# Minibinder substitutions against an archaeal MoaD/ThiS family protein

The target is a MoaD/ThiS family protein from a Euryarchaeota archaeon.

Target sequence: MGMNKLKFTLKLFASFREAFGNSSVEYEMPEGSTAGDLVEEVLTTFPSLERFRGHVVVTINKQSVSPEIKVEEGDEVSILPPVSGG

Starting binder sequence: EKSLKEIADDLFDDLMDLLYGRGEGGKEKTVEDVVKTKRYKKILKKYSKYFKKDEDALEKVLIDFVKDFFKNGGMQNDLFNKLKKRLKAIQ

Computed backbone of the complex, before any changes:
Amino acid sequence: MGMNKLKFTLKLFASFREAFGNSSVEYEMPEGSTAGDLVEEVLTTFPSLERFRGHVVVTINKQSVSPEIKVEEGDEVSILPPVSGG
Amino acid sequence: EKSLKEIADDLFDDLMDLLYGRGEGGKEKTVEDVVKTKRYKKILKKYSKYFKKDEDALEKVLIDFVKDFFKNGGMQNDLFNKLKKRLKAIQ
């Protein structure tokens, strides 16, 4: 297992922006980390976001991805709650 | 001078902030609710300068974006690419 870290931009909206206190942050995770790993880490770090477990969408470079997709160095990543509507 | 790609990137971010960024869950539940807001109208005005100030043409693009957003219940893979294509068509 390598000790390398990935760095990427995490863009934050709604309750995620409130929890982090910023609309965007530079984020680090171990090389090989997935969108699902990111969600787990964020929800564990911020209990106020736990209600979104199982209901978020992760985007990488403005494309939605499934939880097993790996994040890469320099990606633009977002975590989005679902939007109710008609 | 911004390229079409840069304009689309910035516009997409502003639209996503409009649709997600209120911090309390959406108060605007329909396309009609969203397009009545001051925030939506500011976005329309902000970007009209890049499209020969043709607000009607740009508004159709923005309304289609919001319709697609709500039709799928949020973000979907093609949303950004559709925005770019529609903006190019009215450039």
């Amino acid at each position: 297992m390598g000790m390398n870290k990935l760095k990427f931009t995490l863009k934050l909206f709604a309750s995620f922006r409130e929890a982090f206190g910023n609309s965007s942050v530079e984020y680090e995770m171990p090389e090989g980390s997935t969108a699902g790993d990111l969600v787990e880490e964020v929800l564990t770090t911020f209990p106020s976001l736990e209600r979104f477990r199982g209901h978020v969408v992760v985007t990488i470079n403005k494309q939605s991805v499934s939880p097993e997709i790996k994040v890469e160095e320099g990606d633009e990543v977002s975590i989005l709650p679902p939007v109710s509507g008609g | 001078e911004k390229s079409l790609k840069e304009i689309a990137d910035d516009l997409f971010d502003d639209l996503m902030d409009l649709l997600y960024g209120r911090g309390e869950g959406g108060k605007e539940k329909t396309v009609e609710d969203v397009v009545k807001t001051k925030r939506y109208k500011k976005i329309l005005k902000k970007y009209s300068k890049y499209f020969k100030k043709d607000e009607d043409a740009l508004e159709k693009v923005l309304i289609d974006f919001v319709k697609d957003f709500f039709k799928n219940g949020g973000m979907q893979n093609d949303l950004f690419n559709k925005l770019k294509k529609r903006l190019k068509a009215i450039q």

All structures and effects on binding described here are a prediction model's estimates, presumably reasonable but not measured.

## Helix 1 and the target's charged residues

Mutant 1 changes binder residues Asp17 to Val, Glu24 to Asp and Gln76 to Met. It ranks far lower than the parent sequence, here the starting binder, and yields no reliable docked structure. Asp17, in helix 1, forms a salt bridge with target Arg17 that valine cannot make. This is a plausible cause, since Gln76 only grazes target Ser64 and Glu24 has no stable target partner.

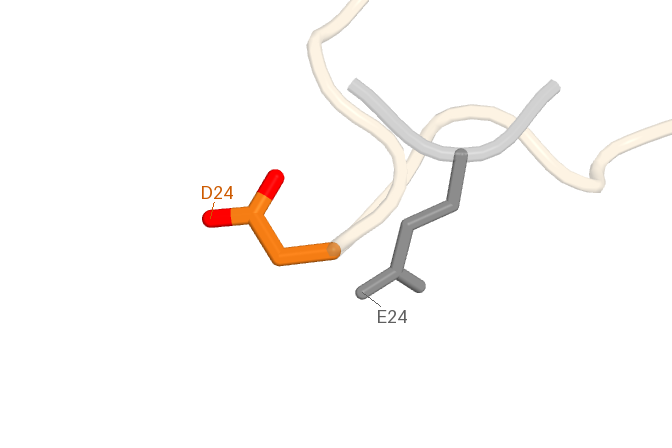
Glu24 to Asp overlaid on the parent pose, with the old side chain gray and the new one orange; target residues, blue in these close-ups, are too distant to appear. In every panel, a dashed line is a polar contact in that particular model; a bond that most other predictions lack is treated as absent in the text.

Mutant 2 pairs Asp13 to Glu with Glu24 to Asp. Predicted binding is essentially unchanged, and the parent sequence stays. Glu13 keeps the salt bridge to target Lys11, losing both the bridge to target Lys62 and an unfavorable approach to target Glu76, effects that may offset each other. Binder Lys29 gains contact with target Gly85. The neutral result also suggests that Asp24 is not what harms mutant 1.

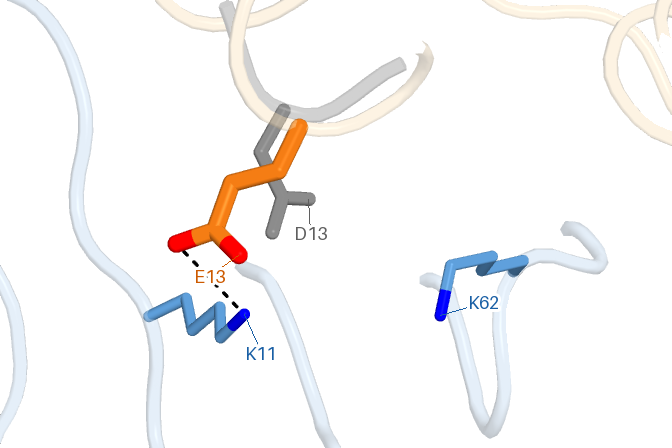
Asp13 to Glu, with target Lys11 and Lys62.

Mutant 3 makes Gly21 to Thr and Glu24 to Val. Predicted binding is stronger, and it becomes the parent sequence. Thr21 brushes target Ala14 and Arg17, while Val24, in the following loop, has no lasting target contact. Nearby, binder Asp13 now rests against target Phe13, and binder Asp17 hydrogen-bonds to the backbone of target Ala14. Replacing a flexible glycine may steady the end of helix 1, although neither substitution is isolated.

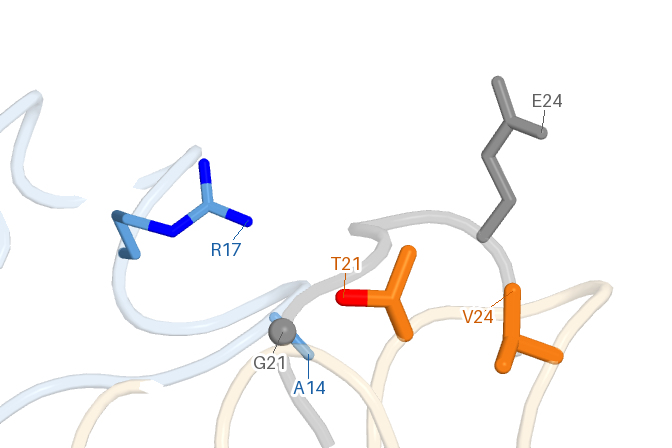
Gly21 to Thr and Glu24 to Val, with target Ala14 and Arg17.

Mutant 4 combines Asp13 to Asn, Phe69 to Tyr and Phe80 to Leu. The set is predicted to be severely damaging, leaving no dependable complex. Asparagine lacks the charge that pairs with target Lys11, tyrosine adds a polar hydroxyl to a ring touching target Val83, and leucine removes the ring lying against target Lys62. Any of these could contribute.

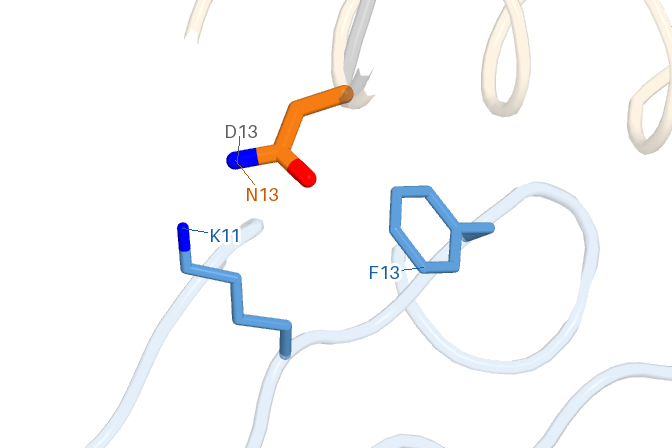
Asp13 to Asn overlaid on the parent pose, with target Lys11 and Phe13.

## The Lys62–Ser64 loop and neighboring hydrophobic surface

Mutant 5 carries Phe12 to Asp, Gly73 to Trp and Asn77 to Thr. The modelled interface deteriorates sharply. Asp12 trades packing against target Lys62 for a salt bridge, while binder Asp9 loses its own bridge to that lysine. Asn77, in helix 5, hydrogen-bonds to target Gln63 and Ser64, whereas Thr77 only skims Gln63. These losses apparently outweigh the contact that Trp73 makes with target Val83.

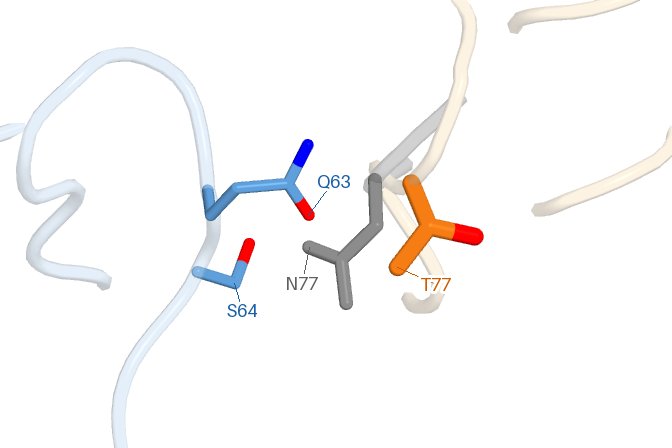
Asn77 to Thr, with target Gln63 and Ser64.

Mutant 6 introduces Met16 to Tyr, Phe69 to Trp and Phe80 to Met. It ranks far lower, and its placement on the target is uncertain. Flexible Met16 lies against target Phe13 and Leu80, where a rigid tyrosine may not fit. Tryptophan also adds bulk beside target Val83, and methionine replaces the ring at target Lys62, so the cause is unresolved.

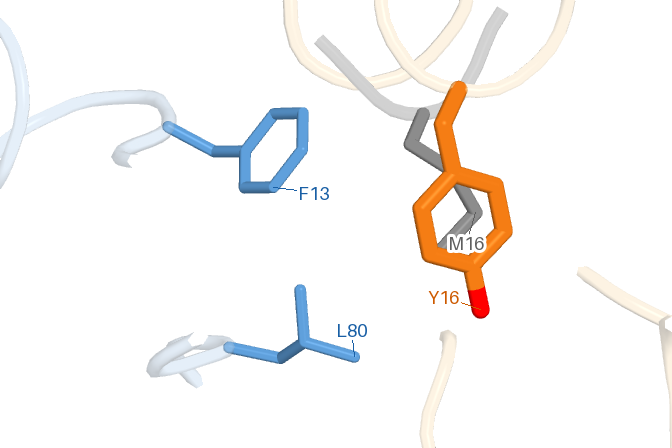
Met16 to Tyr, with target Phe13 and Leu80.

Mutant 7 has Asp9 to Asn, Phe12 to Trp and Asn77 to Gln. Predicted binding is weaker. Trp12 still lies against target Lys62, but Asn9 offers that lysine a neutral hydrogen bond in place of a salt bridge. The longer Gln77 loses the hydrogen bonds to target Gln63 and Ser64, and the helix 1 contacts gained in mutant 3 disappear. Poorer polar pairing is a likely explanation.

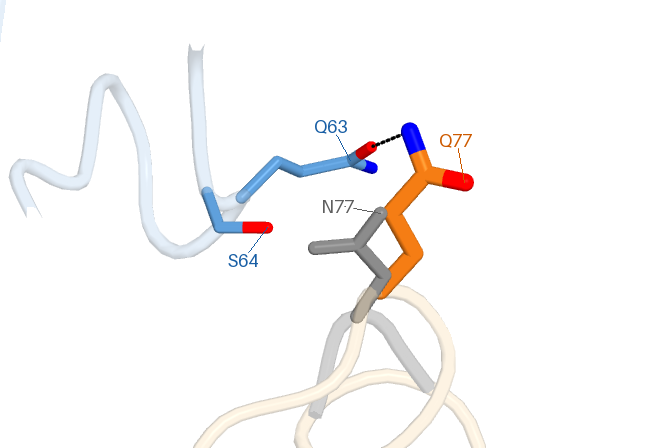
Asn77 to Gln, with target Gln63 and Ser64.

Mutant 8 makes Leu11 to Val, Met16 to Leu and Gly73 to Pro. The combination is predicted to be advantageous and is carried forward as the parent sequence. Val11, like the leucine, has no steady target partner, and Leu16 keeps target Phe13 while letting go of target Leu80. Pro73 settles against target Val83, which glycine only grazes, and may stiffen its loop. Binder Val24 also reaches Val83 as binder Phe69 leaves it, and binder Asn77 loses a hydrogen bond to target Ser64. The altered packing around Val83 may account for the gain, but no single substitution can be credited.

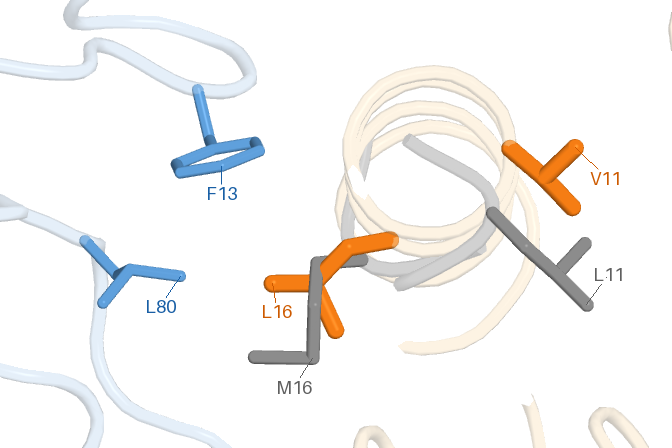
Met16 to Leu and Leu11 to Val, with target Phe13 and Leu80.

In mutant 9, the substitutions are Phe12 to Tyr, Asn77 to Asp and Phe80 to Val. Predicted binding is much weaker, and the binder shifts on the target. In this parent sequence, Asn77 makes a main-chain hydrogen bond with target Lys62; Asp77 loses it and leans on target Gln63. Tyr12 and Val80 still touch Lys62, but the salt bridge from binder Asp9 breaks. Disrupted anchoring at this lysine probably outweighs new contacts with target Leu80 and Val83.

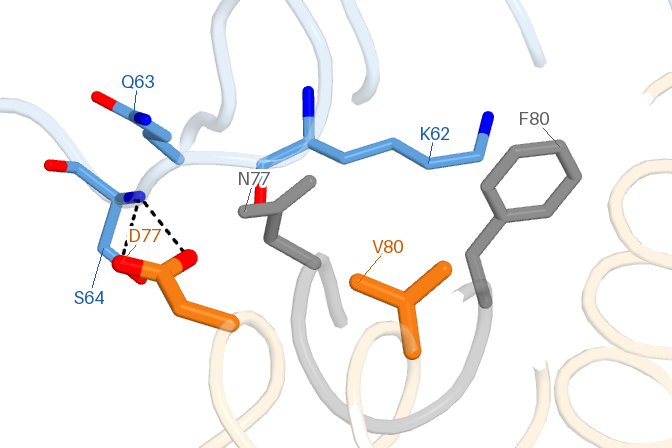
Asn77 to Asp and Phe80 to Val, with target Lys62, Gln63 and Ser64.

Mutant 10 combines Arg39 to Lys, Gln76 to Tyr and Phe80 to Met. It ranks far lower, with no trustworthy binding mode. Lysine retains the positive charge that sits unfavorably near target Arg17. Gln76 fits against target Thr59 and Lys62, where tyrosine may be too bulky, and the Phe80 ring is again removed from Lys62.

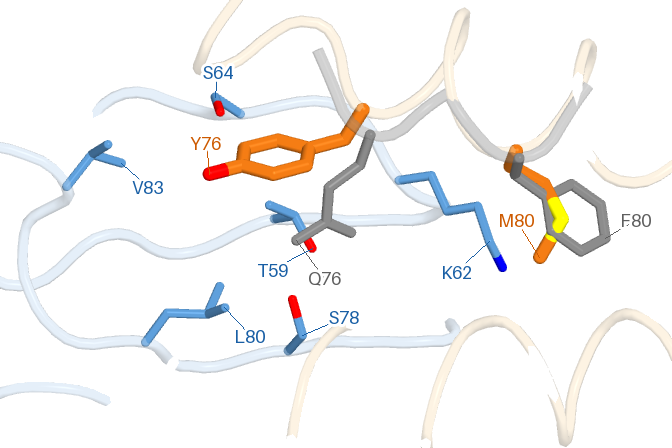
Gln76 to Tyr and Phe80 to Met overlaid on the parent pose, with target Thr59, Lys62, Ser64, Ser78, Leu80 and Val83.

## Helix 1 and its contacts from Phe13 to Val83

Mutant 11 pairs Tyr20 to Phe with Val24 to Ile. The modelled interface deteriorates. Phe20 preserves the tyrosine's contacts with target Leu80, Pro81 and Val83, but Ile24 loses the valine's contact with Val83, and binder Gln76 leaves target Thr59. The contacts point more toward position 24 than toward the missing hydroxyl, without proving it.

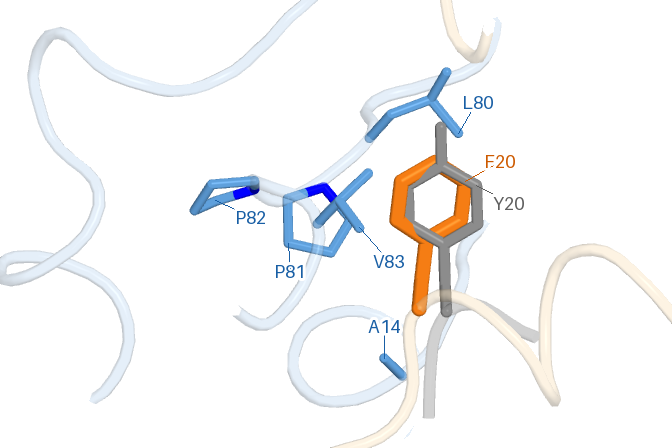
Tyr20 to Phe, with target Ala14, Leu80, Pro81, Pro82 and Val83.

Mutant 12 carries Phe12 to Ile, Asp17 to Ile and Phe80 to Met. These are predicted to be highly damaging, and no reliable complex emerges. Both binder rings that flank target Lys62 are gone. Ile17 can supply neither the salt bridge to target Arg17 nor the hydrogen bond to the backbone of target Ala14, so two separate regions probably suffer.

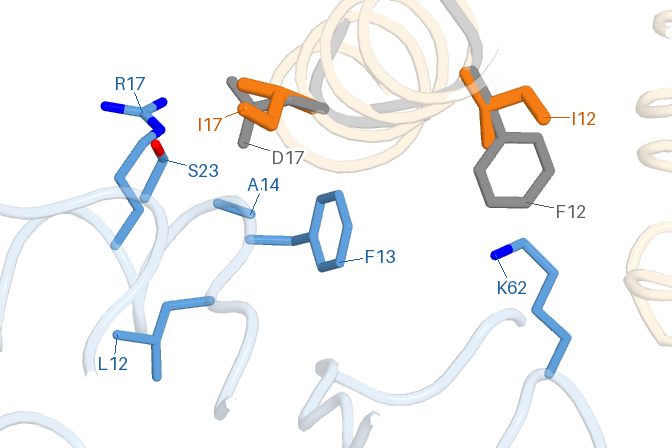
Asp17 to Ile and Phe12 to Ile overlaid on the parent pose, with target Leu12, Phe13, Ala14, Arg17, Ser23 and Lys62.

Mutant 13 changes Leu16 to Met, Asp17 to Met and Thr21 to Tyr. Predicted binding is far weaker, with the binder's position poorly defined. Met16, beside target Phe13, is compatible with docking in earlier parents. Suspicion therefore falls on the loss of the Asp17 carboxylate, or on a large tyrosine where threonine only brushes target Ala14 and Arg17.

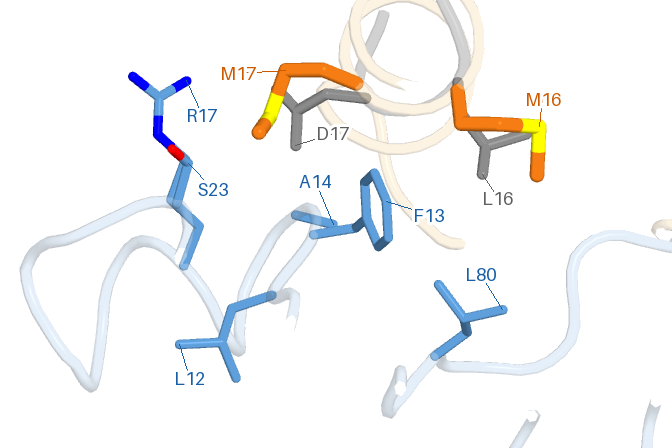
Asp17 to Met and Leu16 to Met, with target Leu12, Phe13, Ala14, Arg17, Ser23 and Leu80.

Mutant 14 makes Val11 to Pro and Gln76 to Leu. It ranks far lower. Leu76 sits only loosely against target Thr59, Lys62 and Leu80, whereas glutamine fits closely against Thr59 and Lys62. Position 11 has no stable target contact, but proline lacks the amide hydrogen a helix needs and may distort helix 1.

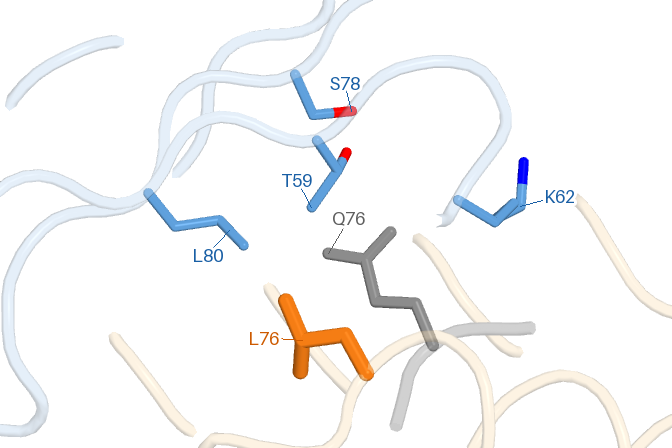
Gln76 to Leu, with target Thr59, Lys62, Ser78 and Leu80.

Mutant 15 pairs Asp9 to Trp with Phe12 to Gln. Predicted binding falls steeply, and docking becomes unreliable. Both original residues engage target Lys62, the aspartate by charge and the phenylalanine by nonpolar packing. A lysine offers a charged tip and a hydrocarbon stem, and this pair plausibly complements neither well.

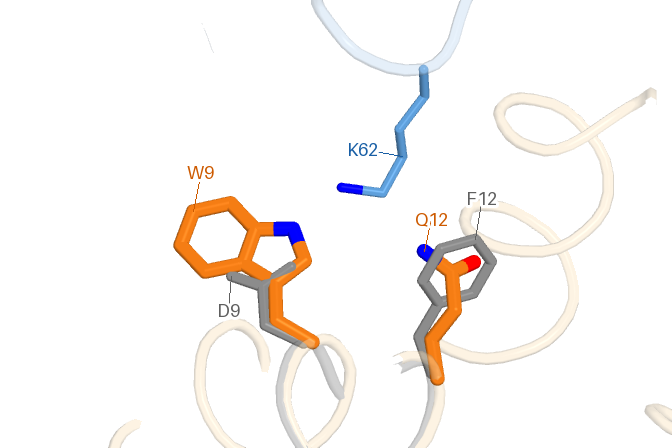
Asp9 to Trp and Phe12 to Gln overlaid on the parent pose, with target Lys62.

Mutant 16 introduces Asp17 to Trp, Tyr20 to Ile and Gln76 to Tyr. It ranks far lower and has no well-defined bound structure. Tryptophan cannot form the salt bridge to target Arg17, and isoleucine removes the ring spanning target Leu80, Pro81 and Val83. Tyr76 may also crowd target Thr59 and Lys62; the effects cannot be separated.

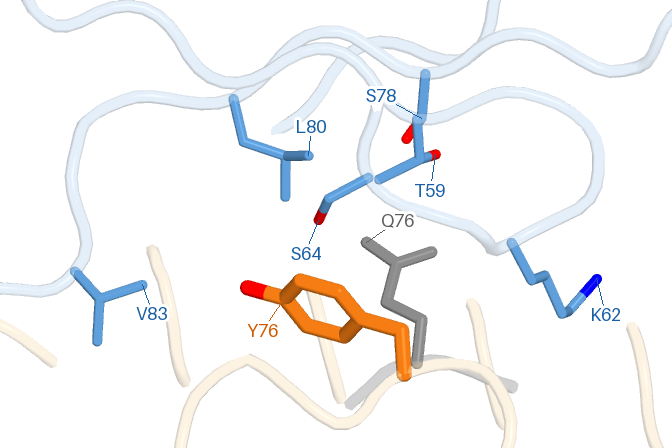
Gln76 to Tyr overlaid on the parent pose, with target Thr59, Lys62, Ser64, Ser78, Leu80 and Val83.

## The loop before helix 5 and the surroundings of Lys62

Mutant 17 combines Tyr20 to Phe, Gly74 to Tyr and Asn77 to Ala. The modelled interface improves, and this becomes the parent sequence. Where Gly74 only skims target Ser64, Tyr74 nestles against target Val57, Leu80 and Val83. It also hydrogen-bonds to the backbone of target Pro81 and Val83, and through its own backbone to Ser64.

Phe20 keeps the tyrosine's partners, and Ala77 retains the main-chain hydrogen bond with target Lys62, so an asparagine is not required here. The binder shifts, bringing its Phe69 onto target Val83 and its Gln76 onto target Leu80, while its Val24 disengages. Tyr74 is the likeliest source of the gain, though it is not tested alone.

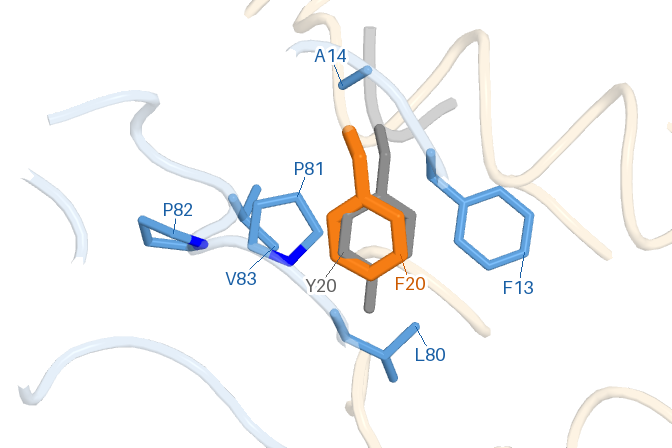
Tyr20 to Phe, with target Phe13, Ala14, Leu80, Pro81, Pro82 and Val83.

Mutant 18 has Asp9 to Glu, Gln76 to Leu and Lys85 to Ala. The set is predicted to be tolerated without clear benefit, so the parent sequence stays. Glu9 bridges target Lys11 as well as Lys62, but approaches the like-charged target Glu76. Leu76 fits against target Thr59, Lys62 and Leu80, and position 85 remains out of contact. This tolerance points to proline as the main problem in mutant 14, although the parents differ.

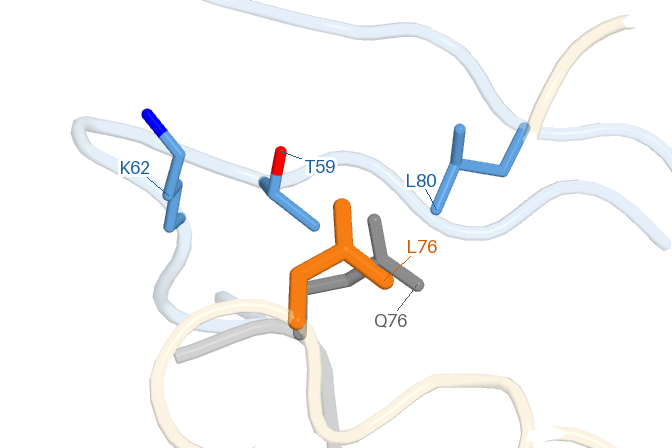
Gln76 to Leu, with target Thr59, Lys62 and Leu80.

Mutant 19 makes Asp9 to Glu, Phe12 to Leu and Leu62 to Met. It ranks about level with the parent sequence, which is retained. Glu9 again gains target Lys11 at the cost of nearing target Glu76. Leu12 touches target Lys62 only lightly, suggesting that the ring is dispensable in this context. Binder position 62, in helix 4, makes no lasting target contact with either side chain.

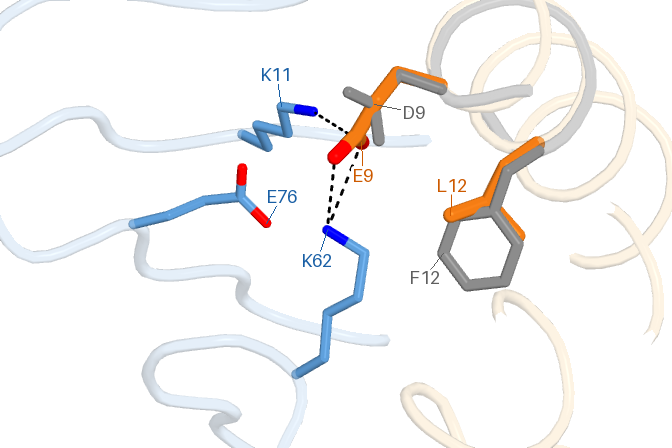
Asp9 to Glu and Phe12 to Leu, with target Lys11, Lys62 and Glu76.

## The complete interface

Mutant 17 is the best design overall, ranking far higher than the starting binder with a confidently predicted interface. It carries Leu11 to Val, Met16 to Leu, Tyr20 to Phe, Gly21 to Thr, Glu24 to Val, Gly73 to Pro, Gly74 to Tyr and Asn77 to Ala.

Final binder sequence: EKSLKEIADDVFDDLLDLLFTRGVGGKEKTVEDVVKTKRYKKILKKYSKYFKKDEDALEKVLIDFVKDFFKNPYMQADLFNKLKKRLKAIQ

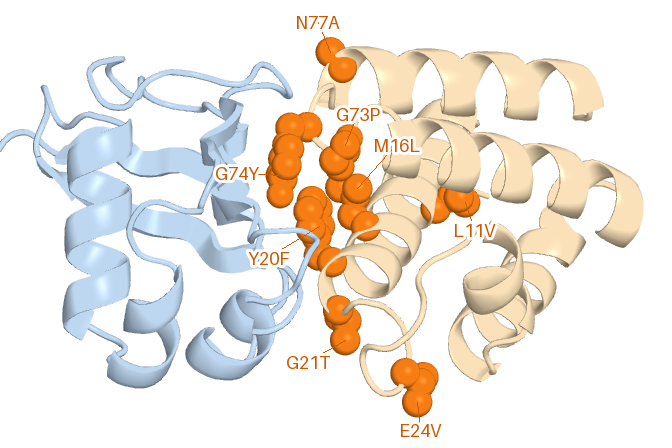
The final complex, with the target pale blue, the binder pale orange and side chains that differ from the start as orange spheres.

The predictions favor acidic side chains at binder positions 9, 13 and 17, facing target Lys62, Lys11 and Arg17, respectively. Aspartate or glutamate serves at 9 and 13, while Asp17 also bonds to the backbone of target Ala14. Around target Lys62, they favor Phe80, a nonpolar residue such as phenylalanine or leucine at 12, glutamine or leucine at 76, and a residue at 77 that preserves the main-chain hydrogen bond, as alanine does.

On the hydrophobic surface, the favored arrangement places binder Leu16 against target Phe13 and an aromatic ring at binder position 20 across target Leu80, Pro81 and Val83. Binder Phe69 and Pro73 also cover Val83, and Tyr74 combines packing with backbone hydrogen bonds beside them.

The predictions argue against removing the helix 1 acids, replacing Phe80, placing tyrosine at 16 or 76, putting threonine, glutamine or aspartate at 77, and introducing proline within helix 1. Because every mutant combines substitutions, these preferences are inferences from groups of changes.